A minibinder against a JAB domain protein from Ignisphaera aggregans

The binder covered a tyrosine-rich helical face of this JAB domain-containing protein, together with a neighbouring leucine and tryptophan patch and the surrounding loops. All structures and effects described here were computed, and none was measured in an experiment.

Target: MFFKARGGCLLKNIQQIFKLFICGSQFKRILNYAKTYKYIEIVGIGLGTMQENGIYVSHIELCNNISKNPRYEFLIDSTCYYNIYKIIRNTEKDIVTIIHSHTINDVTPSIKDLTNMRLWNIPWLILNIDGEYKAWFLNPDNMLTSIETTIIDSC

Starting binder: MDPRMERLMERAKEVASRNPAARAIFDEFVEIFEENGAPSPSELRVFLMAVFSKDEEDELERERR

Modelled complex:
């Protein structure tokens, strides 16, 4: 039965303390992309590993935003999801974060972001074109928690 | 199984029943999982999101007329 997933959930609740470590060259790449396309939300899927001391994002796969209102929301196209499947199936990397830009300065999840975060059980990183950023985790009880985030040089 | 994942799976089946393009994606992933073994939690989530995304893509194209 293909509906039975192997492995378990990545995170269960706020009692699990973790940090997010972002590959600096990947962060700069998505920030530069967001500055270039400053009138739409840029979106990517963060790939990497969960380790004892936190989550390591070693690669960010940029995706097309096909939303009808891309200034204020995003929708990842189906082709990107196929590409992500191939990566996680064929490597040791897993999906560890969702990353997108806001076209305004606020890096707090919008109502639309919160709706989408309920579909995922991983941290979300939000950035703006000024390079401000913050990572968030939406717990199963809908409690929103900020996640300490560090940009690292090692990738 | 995670109750959220069960609800998402039910919705994906509903979408596939009414949207032929989303159905094609749904069937392709089922075949992939049958050939390659049970999906991980992340692989299952990607499958579901691909189905939902295709459904929304088709709706957006119809609205542009």
């Amino acid at each position: 039965m293909f509906f039975k997933a192997r492995g378990g959930c990545l995170l269960k609740n706020i009692q699990q303390i973790f940090k997010l470590f972002i590959c600096g060259s990947q962060f700069k790449r998505i920030l530069n992309y967001a500055k270039t396309y400053k009138y739409i939300e840029i979106v990517g899927i963060g790939l990497g590993t969960m380790q004892e001391n936190g989550i390591y994002v070693s690669h960010i796969e940029l995706c097309n935003n096909i939303s009808k209102n891309p200034r204020y929301e995003f929708l990842i196209d189906s082709t990107c999801y196929y590409n992500i499947y191939k990566i996680i199936r064929n490597t040791e990397k897993d999906i560890v974060t969702i990353i997108h830009s806001h076209t305004i300065n606020d890096v707090t999840p919008s109502i639309k972001d919160l709706t989408n975060m309920r579909l995922w059980n991983i941290p979300w990183l939000i950035l703006n074109i000024d390079g401000e950023y913050k990572a968030w985790f939406l717990n199963p009880d809908n409690m929103l928690t900020s996640i300490e985030t560090t940009i690292i040089d090692s990738c | 199984m995670d109750p959220r994942m069960e609800r998402l799976m039910e919705r994906a089946k509903e979408v596939a029943s009414r949207n032929p393009a989303a159905r094609a994606i749904f069937d392709e992933f089922v075949e992939i999982f049958e050939e390659n073994g049970a999906p991980s939690p992340s692989e299952l989530r990607v499958f579901l999101m691909a189905v939902f995304s295709k459904d929304e893509e088709d709706e957006l194209e119809r609205e542009r007329r």

The binder had three helices and 65 residues, so every residue numbered above 65 belongs to the target, and lower numbers belong to the binder unless stated otherwise. Each candidate was made from, and compared with, the best design so far, called the reference. The starting binder was the first reference.

Candidate 1. N36->F/L60->V changed a helix 2 residue whose backbone hydrogen-bonded to target R89 and a helix 3 residue that lay against K68. Computed binding went down. Both contacts survived, although M49 lost touch with target L119. The local contacts did not explain the decline, and neither edit could be singled out.

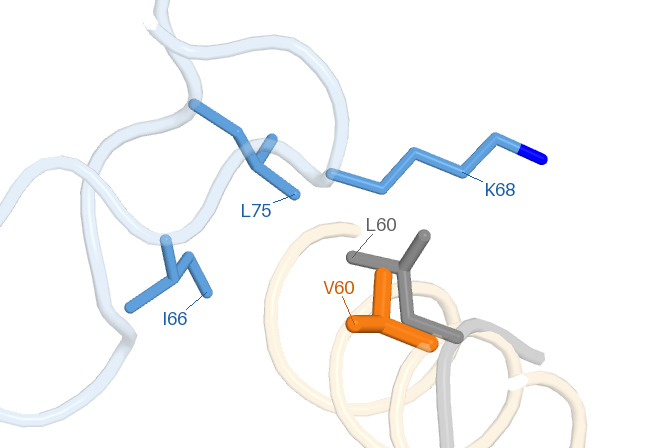
L60->V beside target I66, K68 and L75, with the old side chain in gray, the new one in orange and target residues in blue. Here and below, any dashes link polar atoms that lie close in one sampled model; the text goes by what most predictions agree on, which may be fewer bonds.

Candidate 2. E28->F/E63->K replaced a helix 2 glutamate that leaned on and hydrogen-bonded to target Y82, and a helix 3 glutamate that grazed K68. The pair came out behind in the prediction. F28 still met Y82 but could not form the hydrogen bond, and K63 found no lasting partner. The binder also shifted, separating F29 from Y82, so a poorer fit around that tyrosine may have contributed.

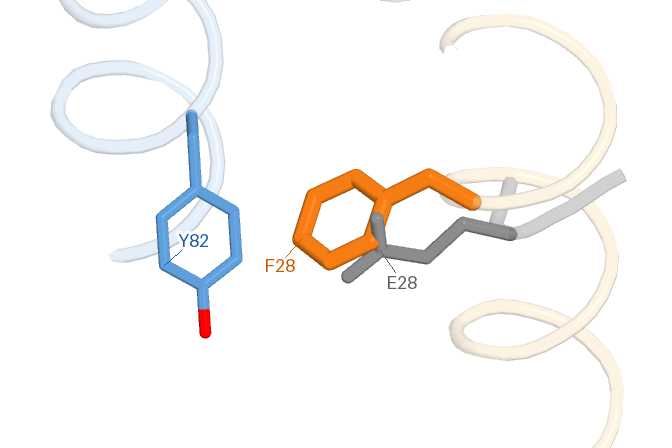
E28->F next to target Y82.

Candidate 3. In F29->L/E57->D, the helix 2 phenylalanine had rested against target Y82 and Y85, and the helix 3 glutamate against I66. The modelled interface deteriorated sharply. The binder could no longer be placed reliably, which left no new contacts to interpret and no way to divide the loss between the two smaller side chains.

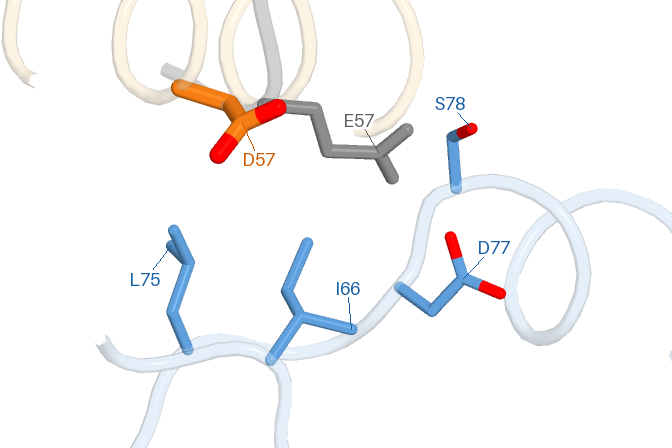
E57->D with target I66, L75, D77 and S78.

Candidate 4. S42->T/S53->G edited two helix 3 serines. S42 had hydrogen-bonded to target D94, while S53 had bonded to the backbone of I76 and S78 and touched S78 and Y81. The edits were predicted to diminish binding. T42 kept its bond and reached I88, but G53 only brushed the target, and the binder moved. Glycine, which lacks a side chain and favors helices poorly, was the likelier cause, though it was not tested alone.

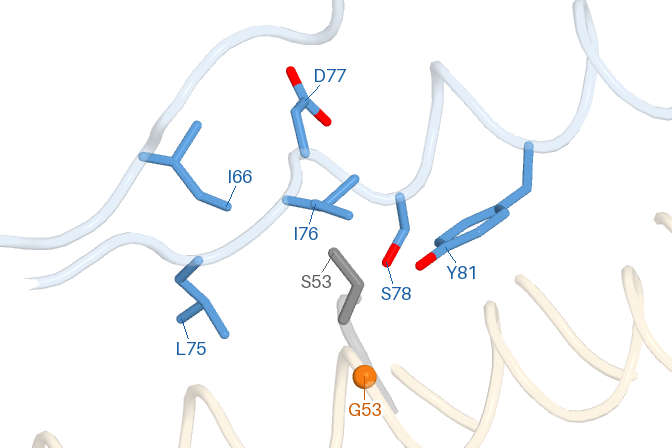
S53->G near target L75, I76, S78 and Y81.

Candidate 5. S53->Y put an aromatic ring in place of the same serine, beside target I76, S78 and Y81. Computed binding fell. In a shifted pose, Y53 lay against N116, L119 and W120, and R45 lost its hold on the last two. The ring was probably too bulky for the space the serine had occupied.

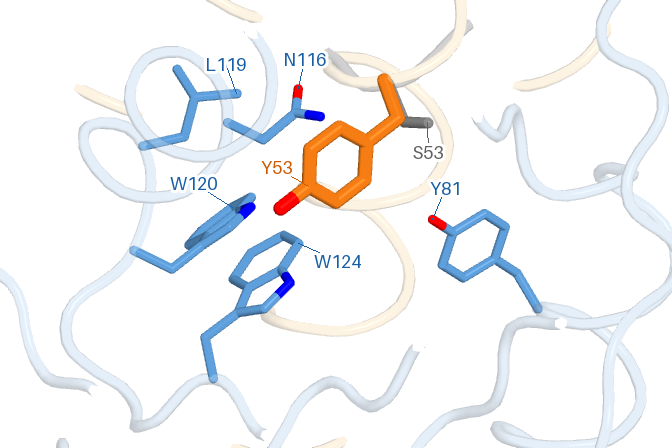
S53->Y with target Y81, N116, L119 and W120, the old binder laid onto the new pose.

Candidate 6. F29->S removed the helix 2 ring that touched target Y82 and Y85. The prediction was essentially unchanged, and the reference stayed. S29 made no steady contact, but the binder's F47 now met both tyrosines and may have compensated for the missing ring.

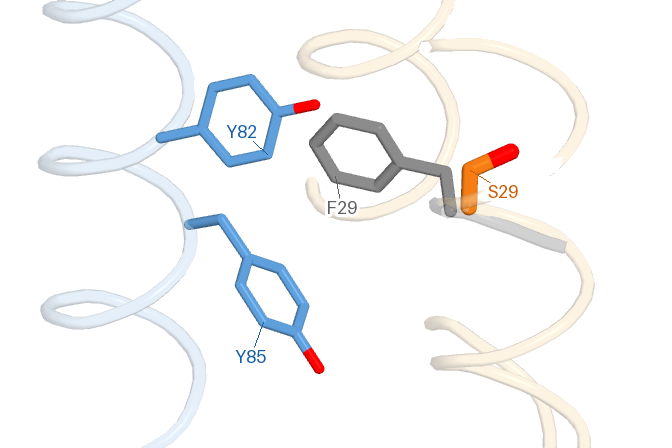
F29->S beside target Y82 and Y85.

Candidate 7. R45->L replaced a helix 3 arginine that lay on target W120 and hydrogen-bonded to the backbone of L119. Computed binding went up, and this candidate became the reference. L45 packed against both L119 and W120, suggesting that a nonpolar side chain suited this hydrophobic patch better than a charged one. The gain came even though target R89 lost its hydrogen bond with N36 and its salt bridge with E43.

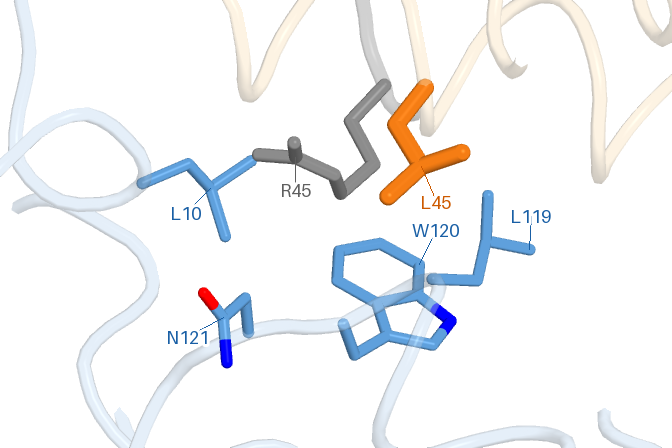
R45->L with target L10, L119, W120 and N121.

Candidate 8. R4->K/I32->V changed a helix 1 arginine bonded to the backbone of target R118 and a helix 2 isoleucine touching Y85. The candidate came out level in the prediction and was not kept. Both new residues reproduced the old contacts, which probably explained the tolerance, although L8 parted from target L119.

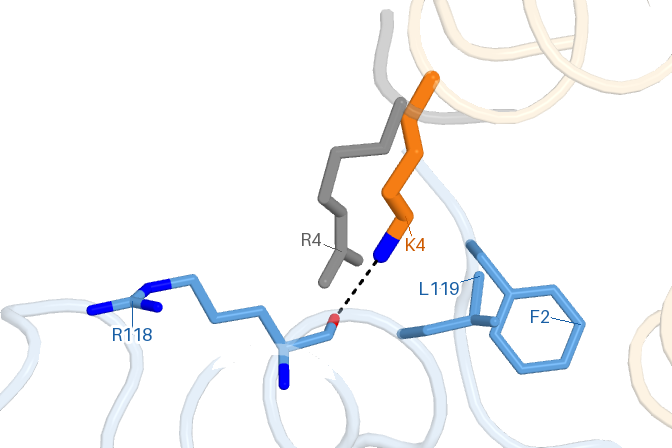
R4->K near target F2, R118 and L119.

Candidate 9. V46->N/M49->L altered the middle of helix 3, where V46 had touched target Y81 and Y85, and M49 had touched Y81, L119 and W120. Predicted binding dropped steeply, and no dependable pose emerged. Burying a polar amide among aromatic rings was a plausible cost, but exchanging flexible methionine for branched leucine could also have mattered.

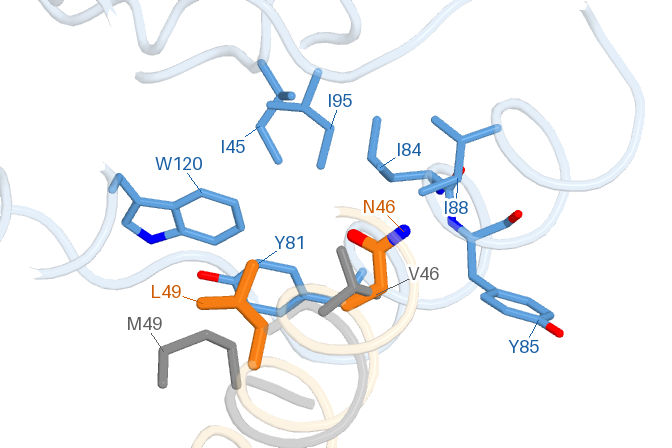
V46->N/M49->L with target Y81, I84, Y85 and W120, the variant laid onto the earlier design's pose.

Candidate 10. E34->V/E56->L replaced a helix 2 glutamate with no steady target contact and a helix 3 glutamate resting on L75. Computed binding held about constant, so the reference stood. V34 remained out of contact, L56 reached I66 as well as L75, and E43 regained its salt bridge with R89. These additions brought no clear advantage.

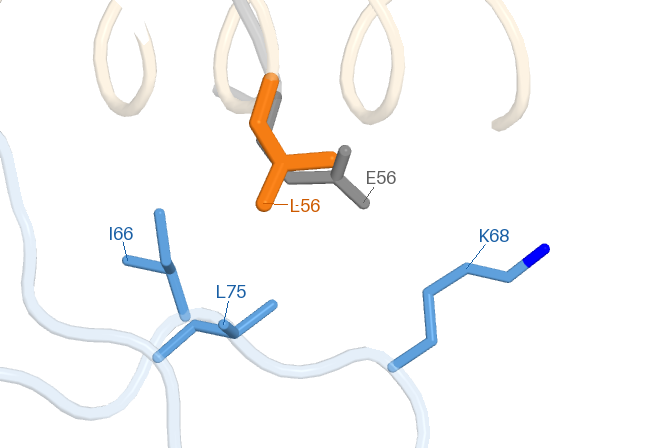
E56->L beside target I66, K68 and L75.

Candidate 11. E57->A trimmed a helix 3 glutamate that touched target I66, hydrogen-bonded to the side chain and backbone of S78, and sat near the negative D77. The modelled interface was about as good as before, and the edit was dropped. A57 only skimmed I66 and L75, while N36 gained a hydrogen bond to Y85. Relief of charge repulsion may have helped offset the lost bonds.

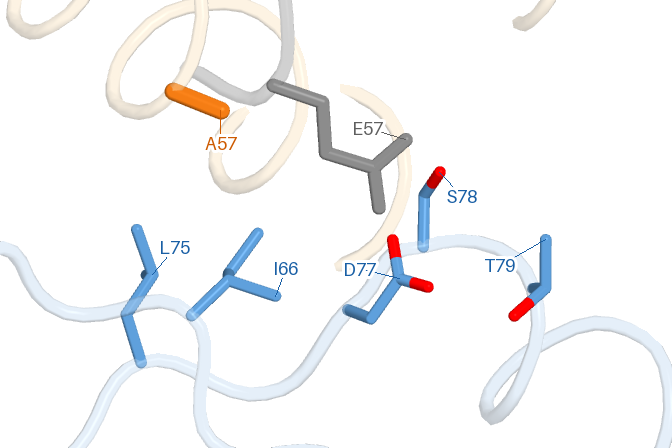
E57->A with target I66, L75, D77 and S78.

Candidate 12. S53->A/E56->V replaced the serine bonded to the backbone of target I76 and S78, and the glutamate lying on L75. The pair came out ahead in the prediction and joined L45 in the new reference. A53 fitted against D77, S78 and Y81, V56 met I66, and E57 gained packing against S78. A small, helix-favoring alanine and a nonpolar neighbour for I66 plausibly outweighed the lost hydrogen bonds, though neither edit was isolated.

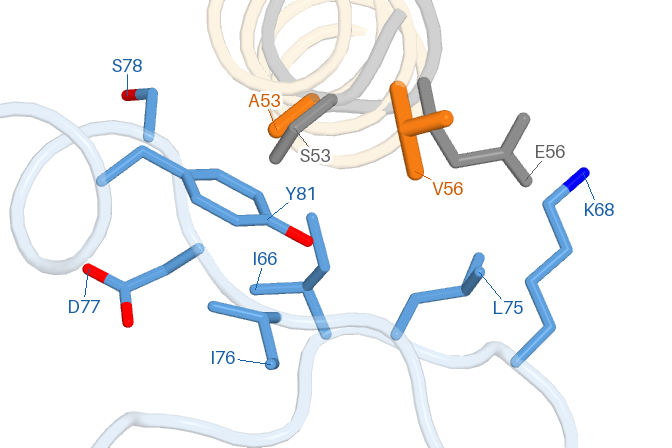
S53->A/E56->V among target I66, L75, D77, S78 and Y81.

Candidate 13. R4->V/M5->Q edited helix 1, where R4 had leaned on target R118 and bonded to its backbone, and M5 had no steady partner. Computed binding hardly moved, and neither edit was retained. V4 just reached L119, Q5 stayed unengaged, and M49 picked up W120. The arginine's hydrogen bond therefore seemed dispensable.

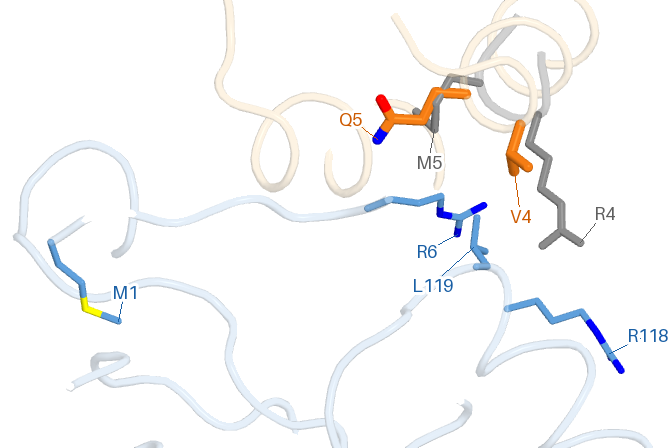
R4->V/M5->Q near target M1, R6, R118 and L119.

Candidate 14. F29->M/K54->L exchanged the ring against target Y82 and Y85 and a helix 3 lysine in faint contact with S78. The modelled interface deteriorated. L54 settled against S78, but M29 held neither tyrosine. Unlike in candidate 6, F47 did not step in, so the lost packing may have gone uncompensated, although an effect of L54 could not be excluded.

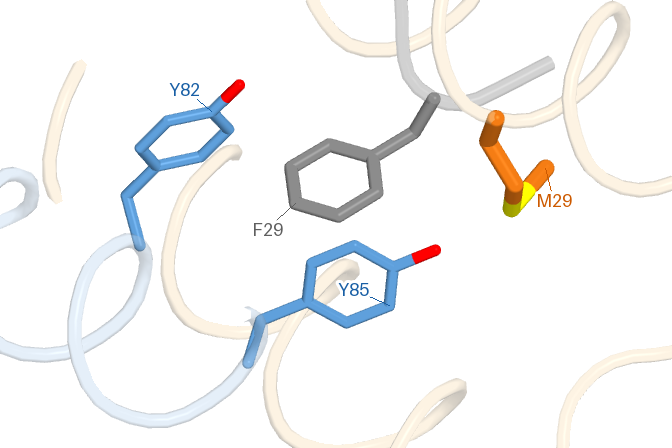
F29->M beside target Y82 and Y85.

Candidate 15. R4->K/E57->A revisited the arginine bonded to target R118 and the glutamate bonded to S78. This candidate fell far behind in the prediction. Both new residues made only glancing contacts, V56 and L60 lost I66, and E59 lost its salt bridge with K68. Each edit had been tolerated while S53 was present. With that serine's hydrogen bonds gone, E57 may have become the main anchor for this end of helix 3, though K4 could have shared the blame.

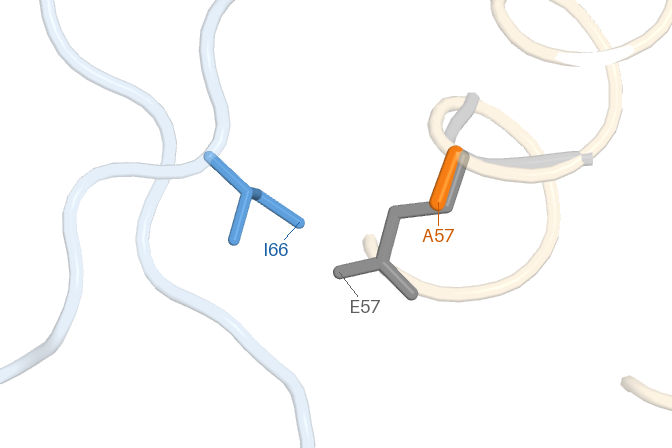
E57->A near target I66, the old binder laid onto the new pose.

Candidate 16. E57->R reversed the charge of the residue that sat near target D77, touched I66 and bonded to S78. It was predicted to diminish binding greatly. R57 lay along I66 and L75 and formed no salt bridge with D77. The binder shifted, and A53 came away from D77 and S78. On this reference, the bonds to S78 appeared to be worth more than removing the nearby repulsion.

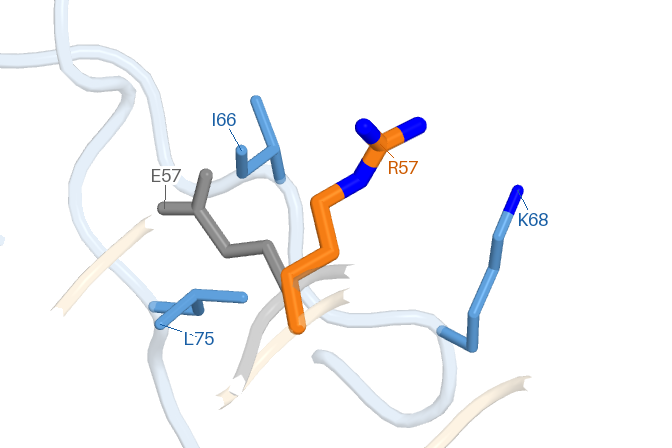
E57->R with target I66, K68 and L75, the old binder laid onto the new pose.

Candidate 17. F29->K placed a lysine where the ring had met target Y82 and Y85. Computed binding went down by a wide margin. K29 kept contact with Y82 alone. Since serine had been tolerated here on an earlier reference, the likely problem was a long, charged side chain in an aromatic site, with no other ring filling in.

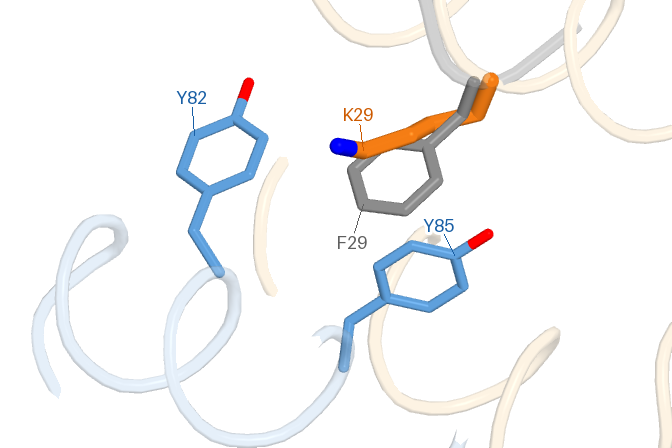
F29->K next to target Y82 and Y85.

Candidate 18. L45->I moved the branch point of the side chain lying on target L119 and W120. The prediction showed little difference, and leucine was kept. I45 touched only W120, which suggested that nonpolar contact with the tryptophan mattered more than the exact shape.

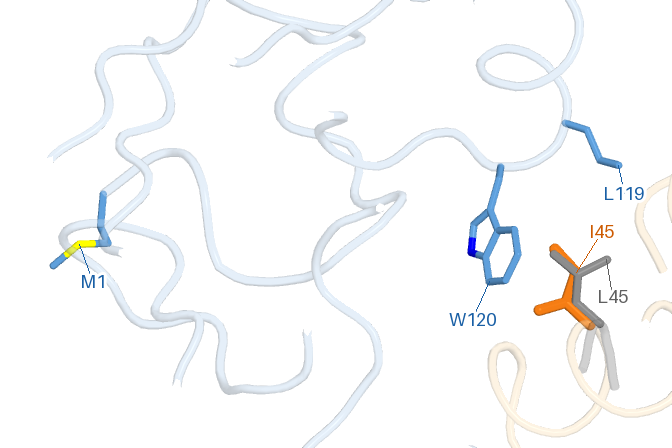
L45->I with target M1, L119 and W120.

The best design was candidate 12, carrying R45->L/S53->A/E56->V. It came out ahead of the starting binder in the prediction, and its interface was modelled with confidence.

Final binder: MDPRMERLMERAKEVASRNPAARAIFDEFVEIFEENGAPSPSELLVFLMAVFAKDVEDELERERR

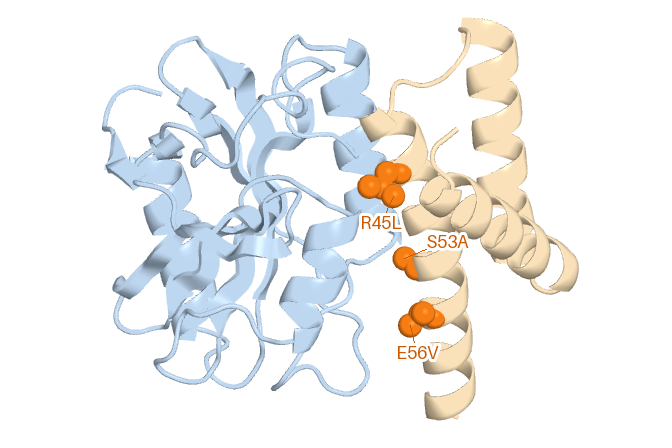
The final complex, with the target in pale blue, the binder in pale orange and the side chains that differ from the start as orange spheres.

The predictions favored a largely nonpolar surface over target Y81, Y82 and Y85. Helix 3 supplied V46, M49 and A50, and helix 2 supplied I25, F29, I32 and F33, with hydrogen bonds from E28 to Y82 and from S42 to D94. Position 45 did best with leucine or isoleucine against W120. Alanine at 53 and valine at 56 were favored as a pair, alongside a glutamate at 57 bonded to S78. Further along, L60 covered I66, and E59 and E63 paired with K68. Position 4 in helix 1 seemed to matter less.

The predictions argued against tyrosine at 53, lysine at 29 and arginine at 57, and suggested keeping the E57 hydrogen bonds once those of S53 were gone. Glycine at 53 and asparagine at 46 also looked unfavorable, as did F29->L/E57->D, but the evidence against these came only from paired edits.